**Client:** The target is a VOC family protein from Actinomycetes, and the site spans two of its helices and nearby loops.

Target sequence: MIGRVDEVVVDCQSPAALAEFWSSVLGGEPVHRSDAWSFIDPPGWTRLAFQRVPENKQGKNRLHIDVHVEDVPAASDAAEALGAVRIGKIHIDSVGTFQVLQDPEGNEWCVVRAATGG

Starting 86-residue minibinder: NRYEQARERFRRALEAFDRVLERDPGFSVEAVARMLIARVKAEFGSAELAEQARQLYERARAENPTPLEINRSYARSLLALLAKVN

Predicted starting complex, target first:
Amino acid sequence: MIGRVDEVVVDCQSPAALAEFWSSVLGGEPVHRSDAWSFIDPPGWTRLAFQRVPENKQGKNRLHIDVHVEDVPAASDAAEALGAVRIGKIHIDSVGTFQVLQDPEGNEWCVVRAATGG
Amino acid sequence: NRYEQARERFRRALEAFDRVLERDPGFSVEAVARMLIARVKAEFGSAELAEQARQLYERARAENPTPLEINRSYARSLLALLAKVN
């Protein structure tokens, strides 16, 4: 073990706007340090920071966040109202239910609920 | 037009919020409006346009008695405002 997660940094075009979106999803007050740097401290999780970069997103993210919710259809509607985009339909299988979403800058993530065990 | 995709994203968000409010009338209209106003600034690059969007929300809130009516009134005026941008 070399260390522990200190924060997760999301490269983006609009740090303040993306911090506001993720604050609405995960909680934590947005802190806007500059035009190029914002962050939130979600309850019970690591800092999520947003760093402005000149490059647009290319391709699918190789890392995305699964957000646990109690009602996937309702959470999907709320996420969309807050600025997310739905990708495909709600998936239901033996493991659980999930909806793939994109944040306002096209980063893939999911709202998920594990199947109840028995 | 370079703003067509942005306008479509706003339309989808407002339609989704209509469904949210039909299911849960207590869901915060203020929270969603704040997010929409911030996104106007981010996606159109205009603090002036965002301030106009904020003023439209305050009018919709003042003129309508329920969250659902506030959102429907705001949706019409906001989308009309954004349609003028080129």

**Consultant:** None of these binders has been made or assayed, so structures and binding effects alike are predictions. Each round modifies the incumbent, the best design so far, and is judged against it.

**Client:** What do the binder substitutions R34K and R39Q do?

**Consultant:** On helix 2, R34 grazes target E20, and R39 grazes target L82 and G83. The pair is predicted to be very harmful. No reliable pose emerges, so contacts cannot explain why.

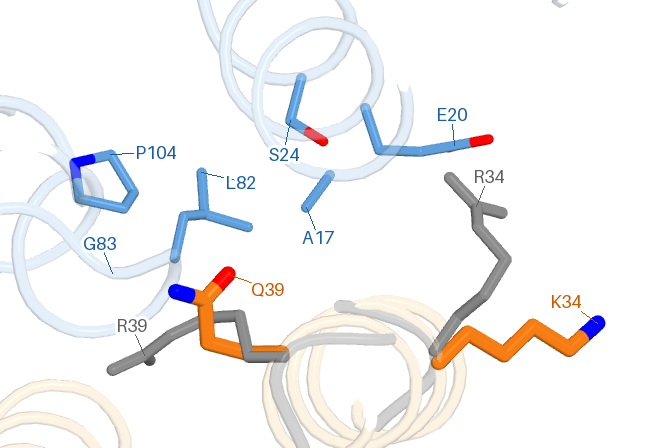
R39Q and R34K on the earlier pose, old side chains gray and new orange, with target E20, L82 and G83 in blue. Here and below, any dashes link polar atoms that lie close in one sampled model; the text follows the consensus of the predictions, so the two can differ.

**Client:** And R23H, R34E and R39V?

**Consultant:** These replace the same arginines plus R23, which rests on target A74 from helix 1. The prediction is again very harmful, with no dependable pose. E34 might repel target E20, but its effect is not isolated.

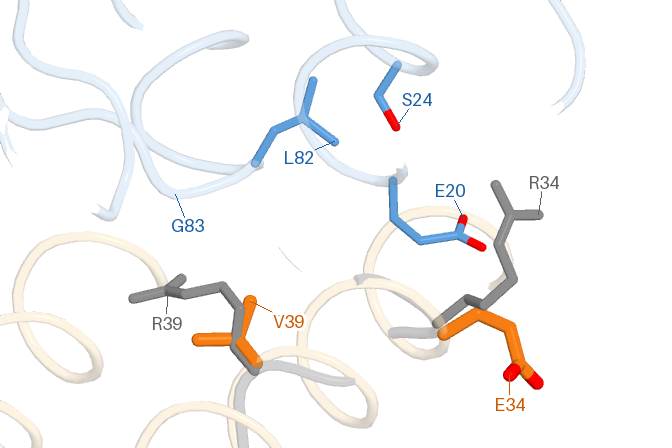
R39V and R34E on the earlier pose, with target E20, L82 and G83.

**Client:** What about A38L alone?

**Consultant:** A38, on helix 2, has no lasting target contact. Leucine is predicted to be very helpful and enters the incumbent. It packs against target A17 and E20, probably covering surface that alanine is too short to reach.

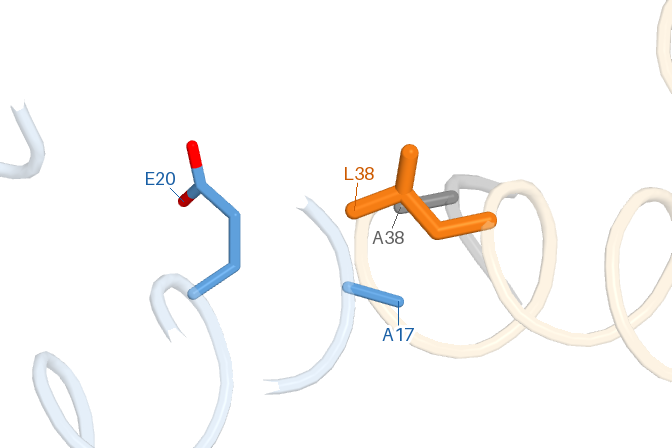
A38L with target A17 and E20.

**Client:** How does R19K with R39Y fare?

**Consultant:** R19, on helix 1, forms salt bridges with target D77 and E80, though near the target's positive R86. R39 now lies against target G83. This pair is predicted to be strongly harmful. K19 only brushes target A74, Y39 hydrogen-bonds to the backbone of target L82, and the binder shifts. Helix 1 loses packing on target E80 and A81, a plausible cost.

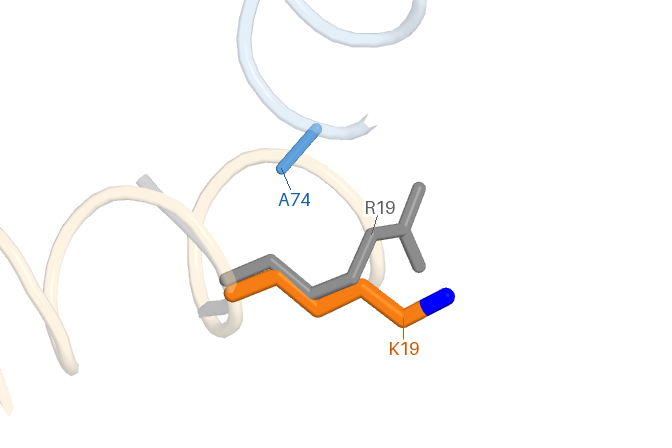
R19K in the new pose, with target A74.

**Client:** Suppose we combine R12Y, M35F and R39S?

**Consultant:** R12 on helix 1 skims target E80, M35 on helix 2 nestles against target E20, F21 and L82, and R39 meets target G83. The set is predicted to be very harmful. Y12 hydrogen-bonds to target D77 and E80, but F35 keeps only L82, S39 loses contact, and the pose shifts. A rigid ring may fit poorly where methionine bends.

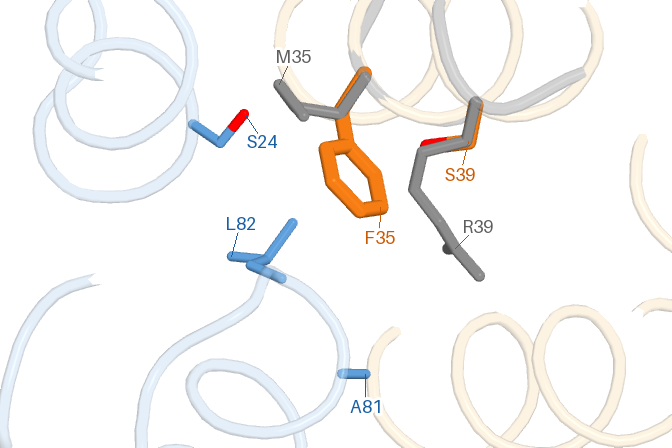
M35F and R39S in the new pose, with target S24, A81 and L82.

**Client:** And R19K paired with M35F?

**Consultant:** R19 bridges to target D77 and E80, while M35 covers target E20, F21 and L82. Replacing both is predicted to be severely harmful. The bridges vanish, F35 retains only L82, and helix 1 slides toward target A78 and L82. Either substitution could be responsible.

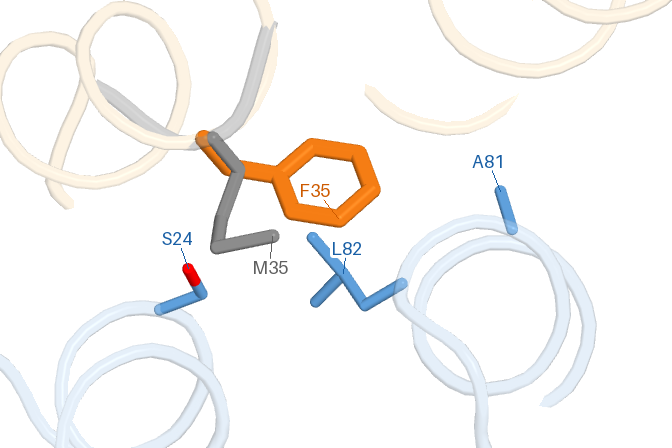
M35F in the new pose, with target S24, A81 and L82.

**Client:** What happens with R9L and F17I on helix 1?

**Consultant:** R9 lightly touches target V85, and F17 sits on target A81. The predicted effect is very harmful. L9 makes no stable contact, and I17 just reaches target A78. The binder moves, forming new salt bridges but lifting its A16 off target E80 and A81, which suggests that bridges elsewhere cannot replace this packing.

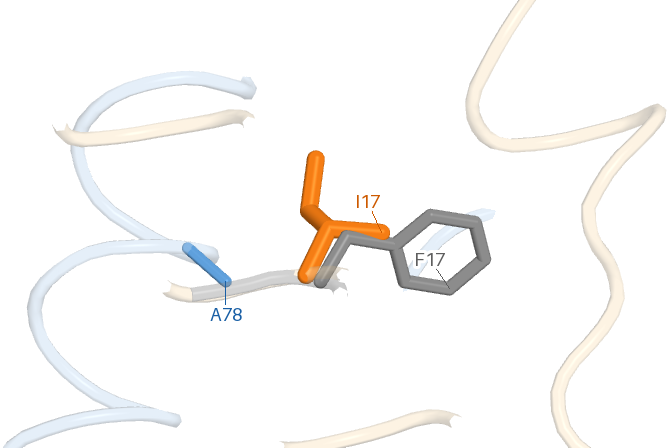
F17I in the new pose, with target A78.

**Client:** How about M35I with Y74F?

**Consultant:** M35 contacts target E20, F21 and L82, whereas Y74 on helix 4 has no regular target partner. Together they are predicted to be highly harmful. F74 stays out of contact, and I35 loses target F21, perhaps because branched isoleucine has less reach.

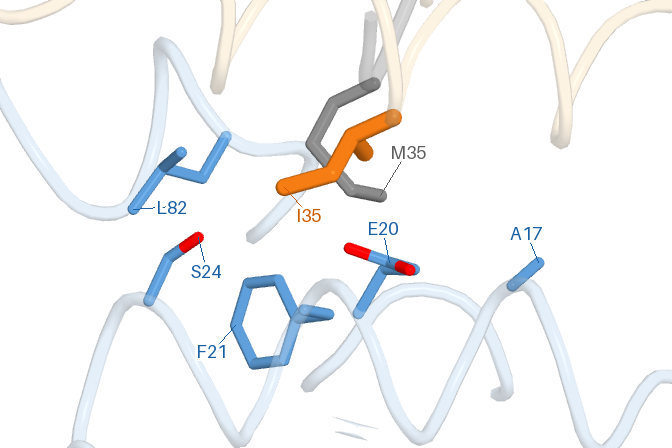
M35I with target E20, F21 and L82.

**Client:** What do A13Q and F17A do?

**Consultant:** Both old residues lean on target A81 from helix 1. This pair is predicted to be helpful and is carried forward. Q13 hydrogen-bonds to the backbone of target A81 and packs along A81 to G83. Binder A17 still touches A81, and binder F27 gains target A81 and L82, though R19 loses target D77. Glutamine's reach and the room alanine frees may both contribute.

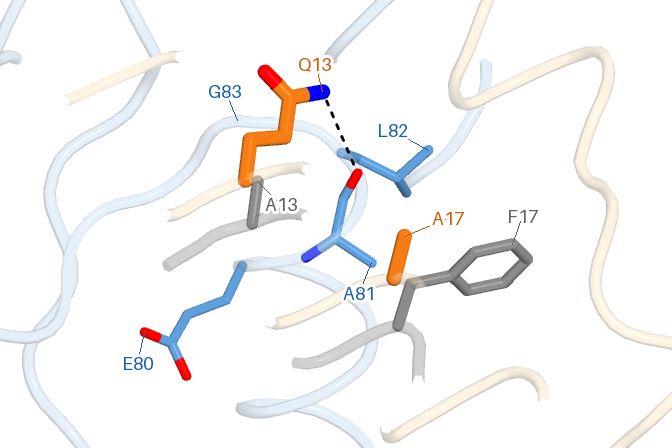
A13Q and F17A with target A81, L82 and G83.

**Client:** And A31F, M35R and A42G, all on helix 2?

**Consultant:** A31 grazes target S24 and L82, M35 rests on target E20, F21 and L82, and A42 skims target S14. The trio is predicted to be very harmful. F31 adds no contact and G42 has none. R35 hydrogen-bonds to target S24 and the E20 backbone but loses F21, while binder L38 loses target A16 and E20. Crowding, or glycine loosening the helix, could explain it.

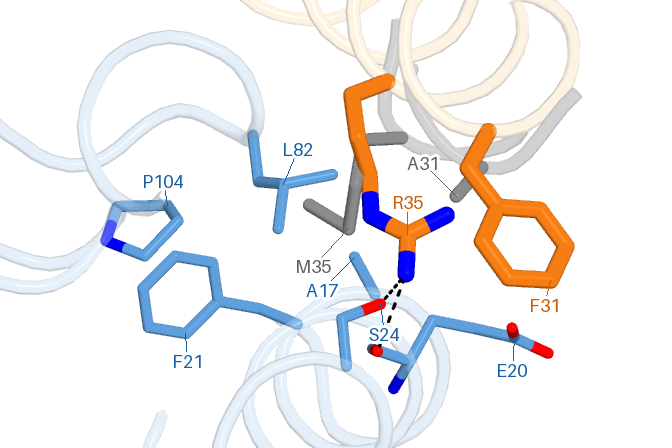
M35R and A31F with target E20, F21, S24 and L82.

**Client:** What does F27I do by itself?

**Consultant:** F27, in a binder loop, covers target A78, A81 and L82. Isoleucine is predicted to be harmful. It keeps A78 and L82 but misses A81, so the broad ring probably spans this nonpolar patch better.

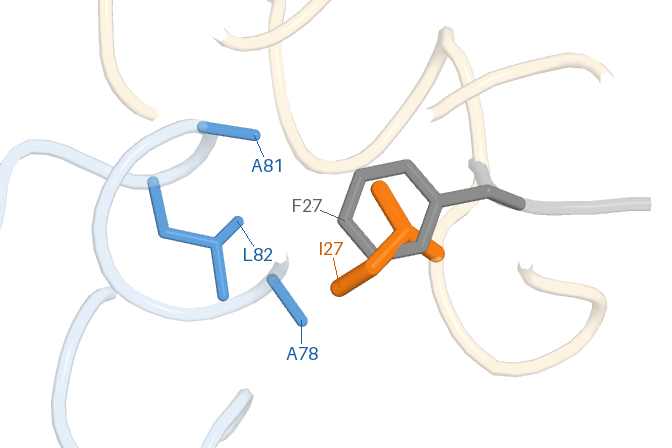
F27I with target A78, A81 and L82.

**Client:** Take F10I, R34K and M35N together?

**Consultant:** F10 on helix 1 has no persistent target contact, R34 now forms a salt bridge with target E20, and M35 meets target E20, F21 and L82. The combination is predicted to be helpful and becomes the incumbent. I10 remains off the interface, and K34 touches E20 without the bridge. N35 still packs against E20 and L82, and hydrogen-bonds to target S24 and the F21 backbone. Binder Q13 gains a bond to the L82 backbone. A compact amide plausibly suits this partly polar spot, but no single substitution can take the credit.

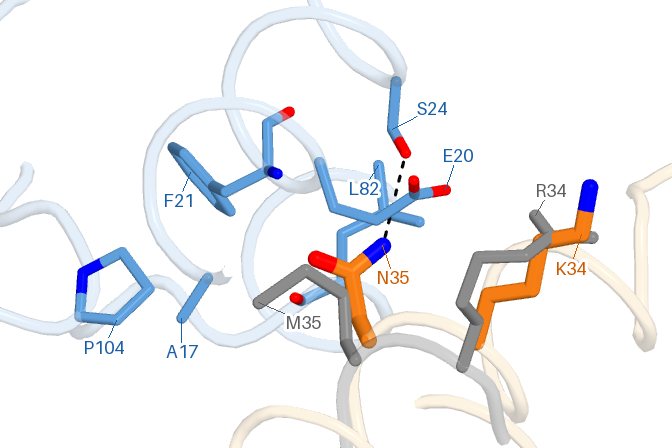
M35N and R34K with target E20, F21, S24 and L82.

**Client:** And R19N alone?

**Consultant:** R19 holds a salt bridge with target E80. The swap is predicted to be harmless, about level with the incumbent, which stays. N19 has no sustained contact, suggesting the bridge adds little here.

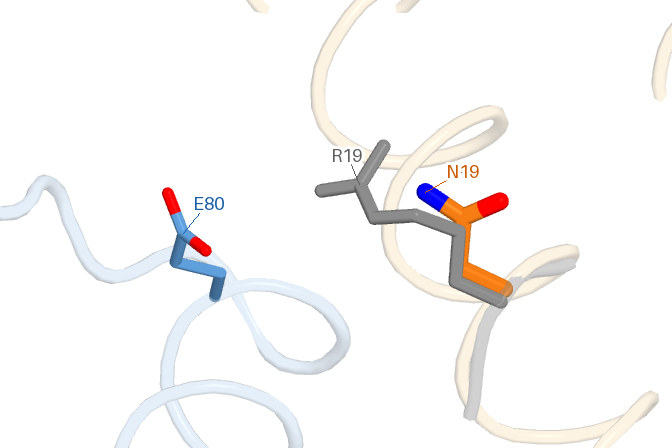
R19N with target E80.

**Client:** What about N35Y?

**Consultant:** N35 bonds to target S24 and the F21 backbone, and touches E20 and L82. Tyrosine is predicted to be harmful. It lies against target A17, F21 and P104, and this packing apparently fails to repay the lost hydrogen bonds.

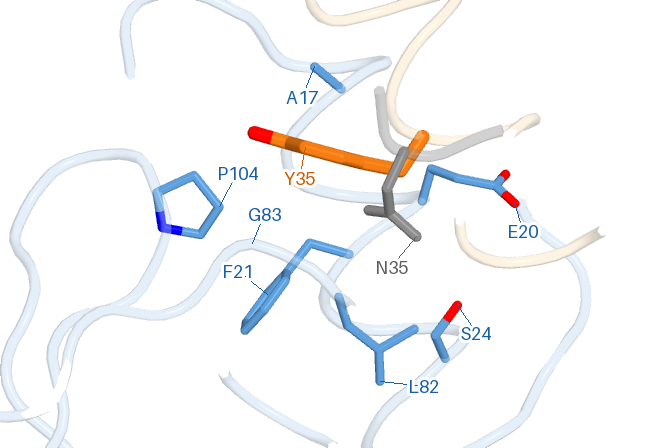
N35Y with target A17, F21, S24 and P104.

**Client:** How does R19Y compare?

**Consultant:** This also replaces the arginine paired with target E80. It is predicted to be harmless but no gain, so R19 remains. Y19 settles on target D77 while binder R23 loses its bridge there, possibly an even trade.

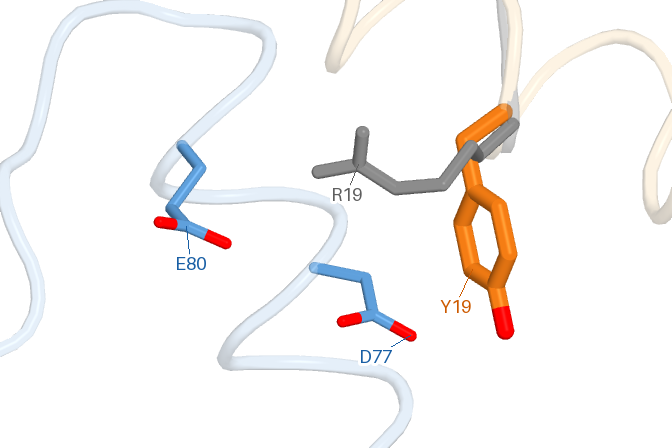
R19Y with target D77 and E80.

**Client:** And Q13V, A16L and A31L?

**Consultant:** Q13 bonds to the backbone of target A81 and L82, binder A16 sits on target E80 and A81, and A31 brushes target S24 and L82. The prediction for these is harmful. V13 makes only glancing contacts, L16 keeps E80 but loses A81, and L31 presses on S24. Valine's side chain cannot hydrogen-bond, a likely cost, though the leucines may contribute.

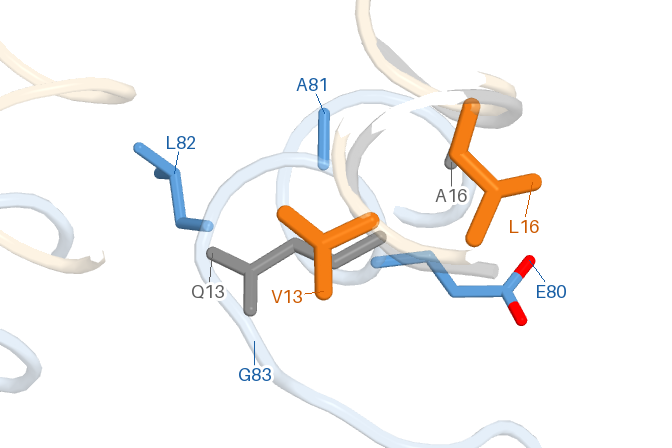
Q13V and A16L with target E80, A81, L82 and G83.

**Client:** Which design is best overall?

**Consultant:** The incumbent carrying F10I, A13Q, F17A, R34K, M35N and A38L. It is predicted to be far better than the start, with a confidently modelled interface.

Its sequence: NRYEQARERIRRQLEAADRVLERDPGFSVEAVAKNLILRVKAEFGSAELAEQARQLYERARAENPTPLEINRSYARSLLALLAKVN

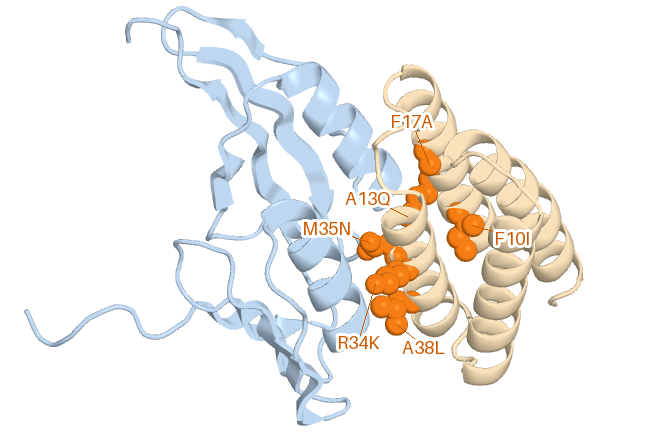
The final complex, target pale blue and binder pale orange, with side chains that differ from the start as orange spheres.

**Client:** So what does this target want from a binder?

**Consultant:** The predictions favor close packing on both target helices, backed by hydrogen bonds to their backbone. Around target A78, A81 and L82, that means glutamine at binder position 13, small residues at 16 and 17, and an aromatic ring at 27, supported by binder V32. Binder V20 and R23 meet target D77.

On the other target helix, they favor leucine at binder 38 against target A16, A17 and E20, with binder K34 alongside and a compact amide at binder 35 reaching target F21 and S24. Binder 19 is tolerant in this design.

They disfavor tyrosine at binder 35 and isoleucine at 27. Phenylalanine, isoleucine or arginine at 35, and replacing binder R39, also look worth avoiding, but these warnings rest on combined substitutions, as do the preferences at 13, 16, 17 and 34.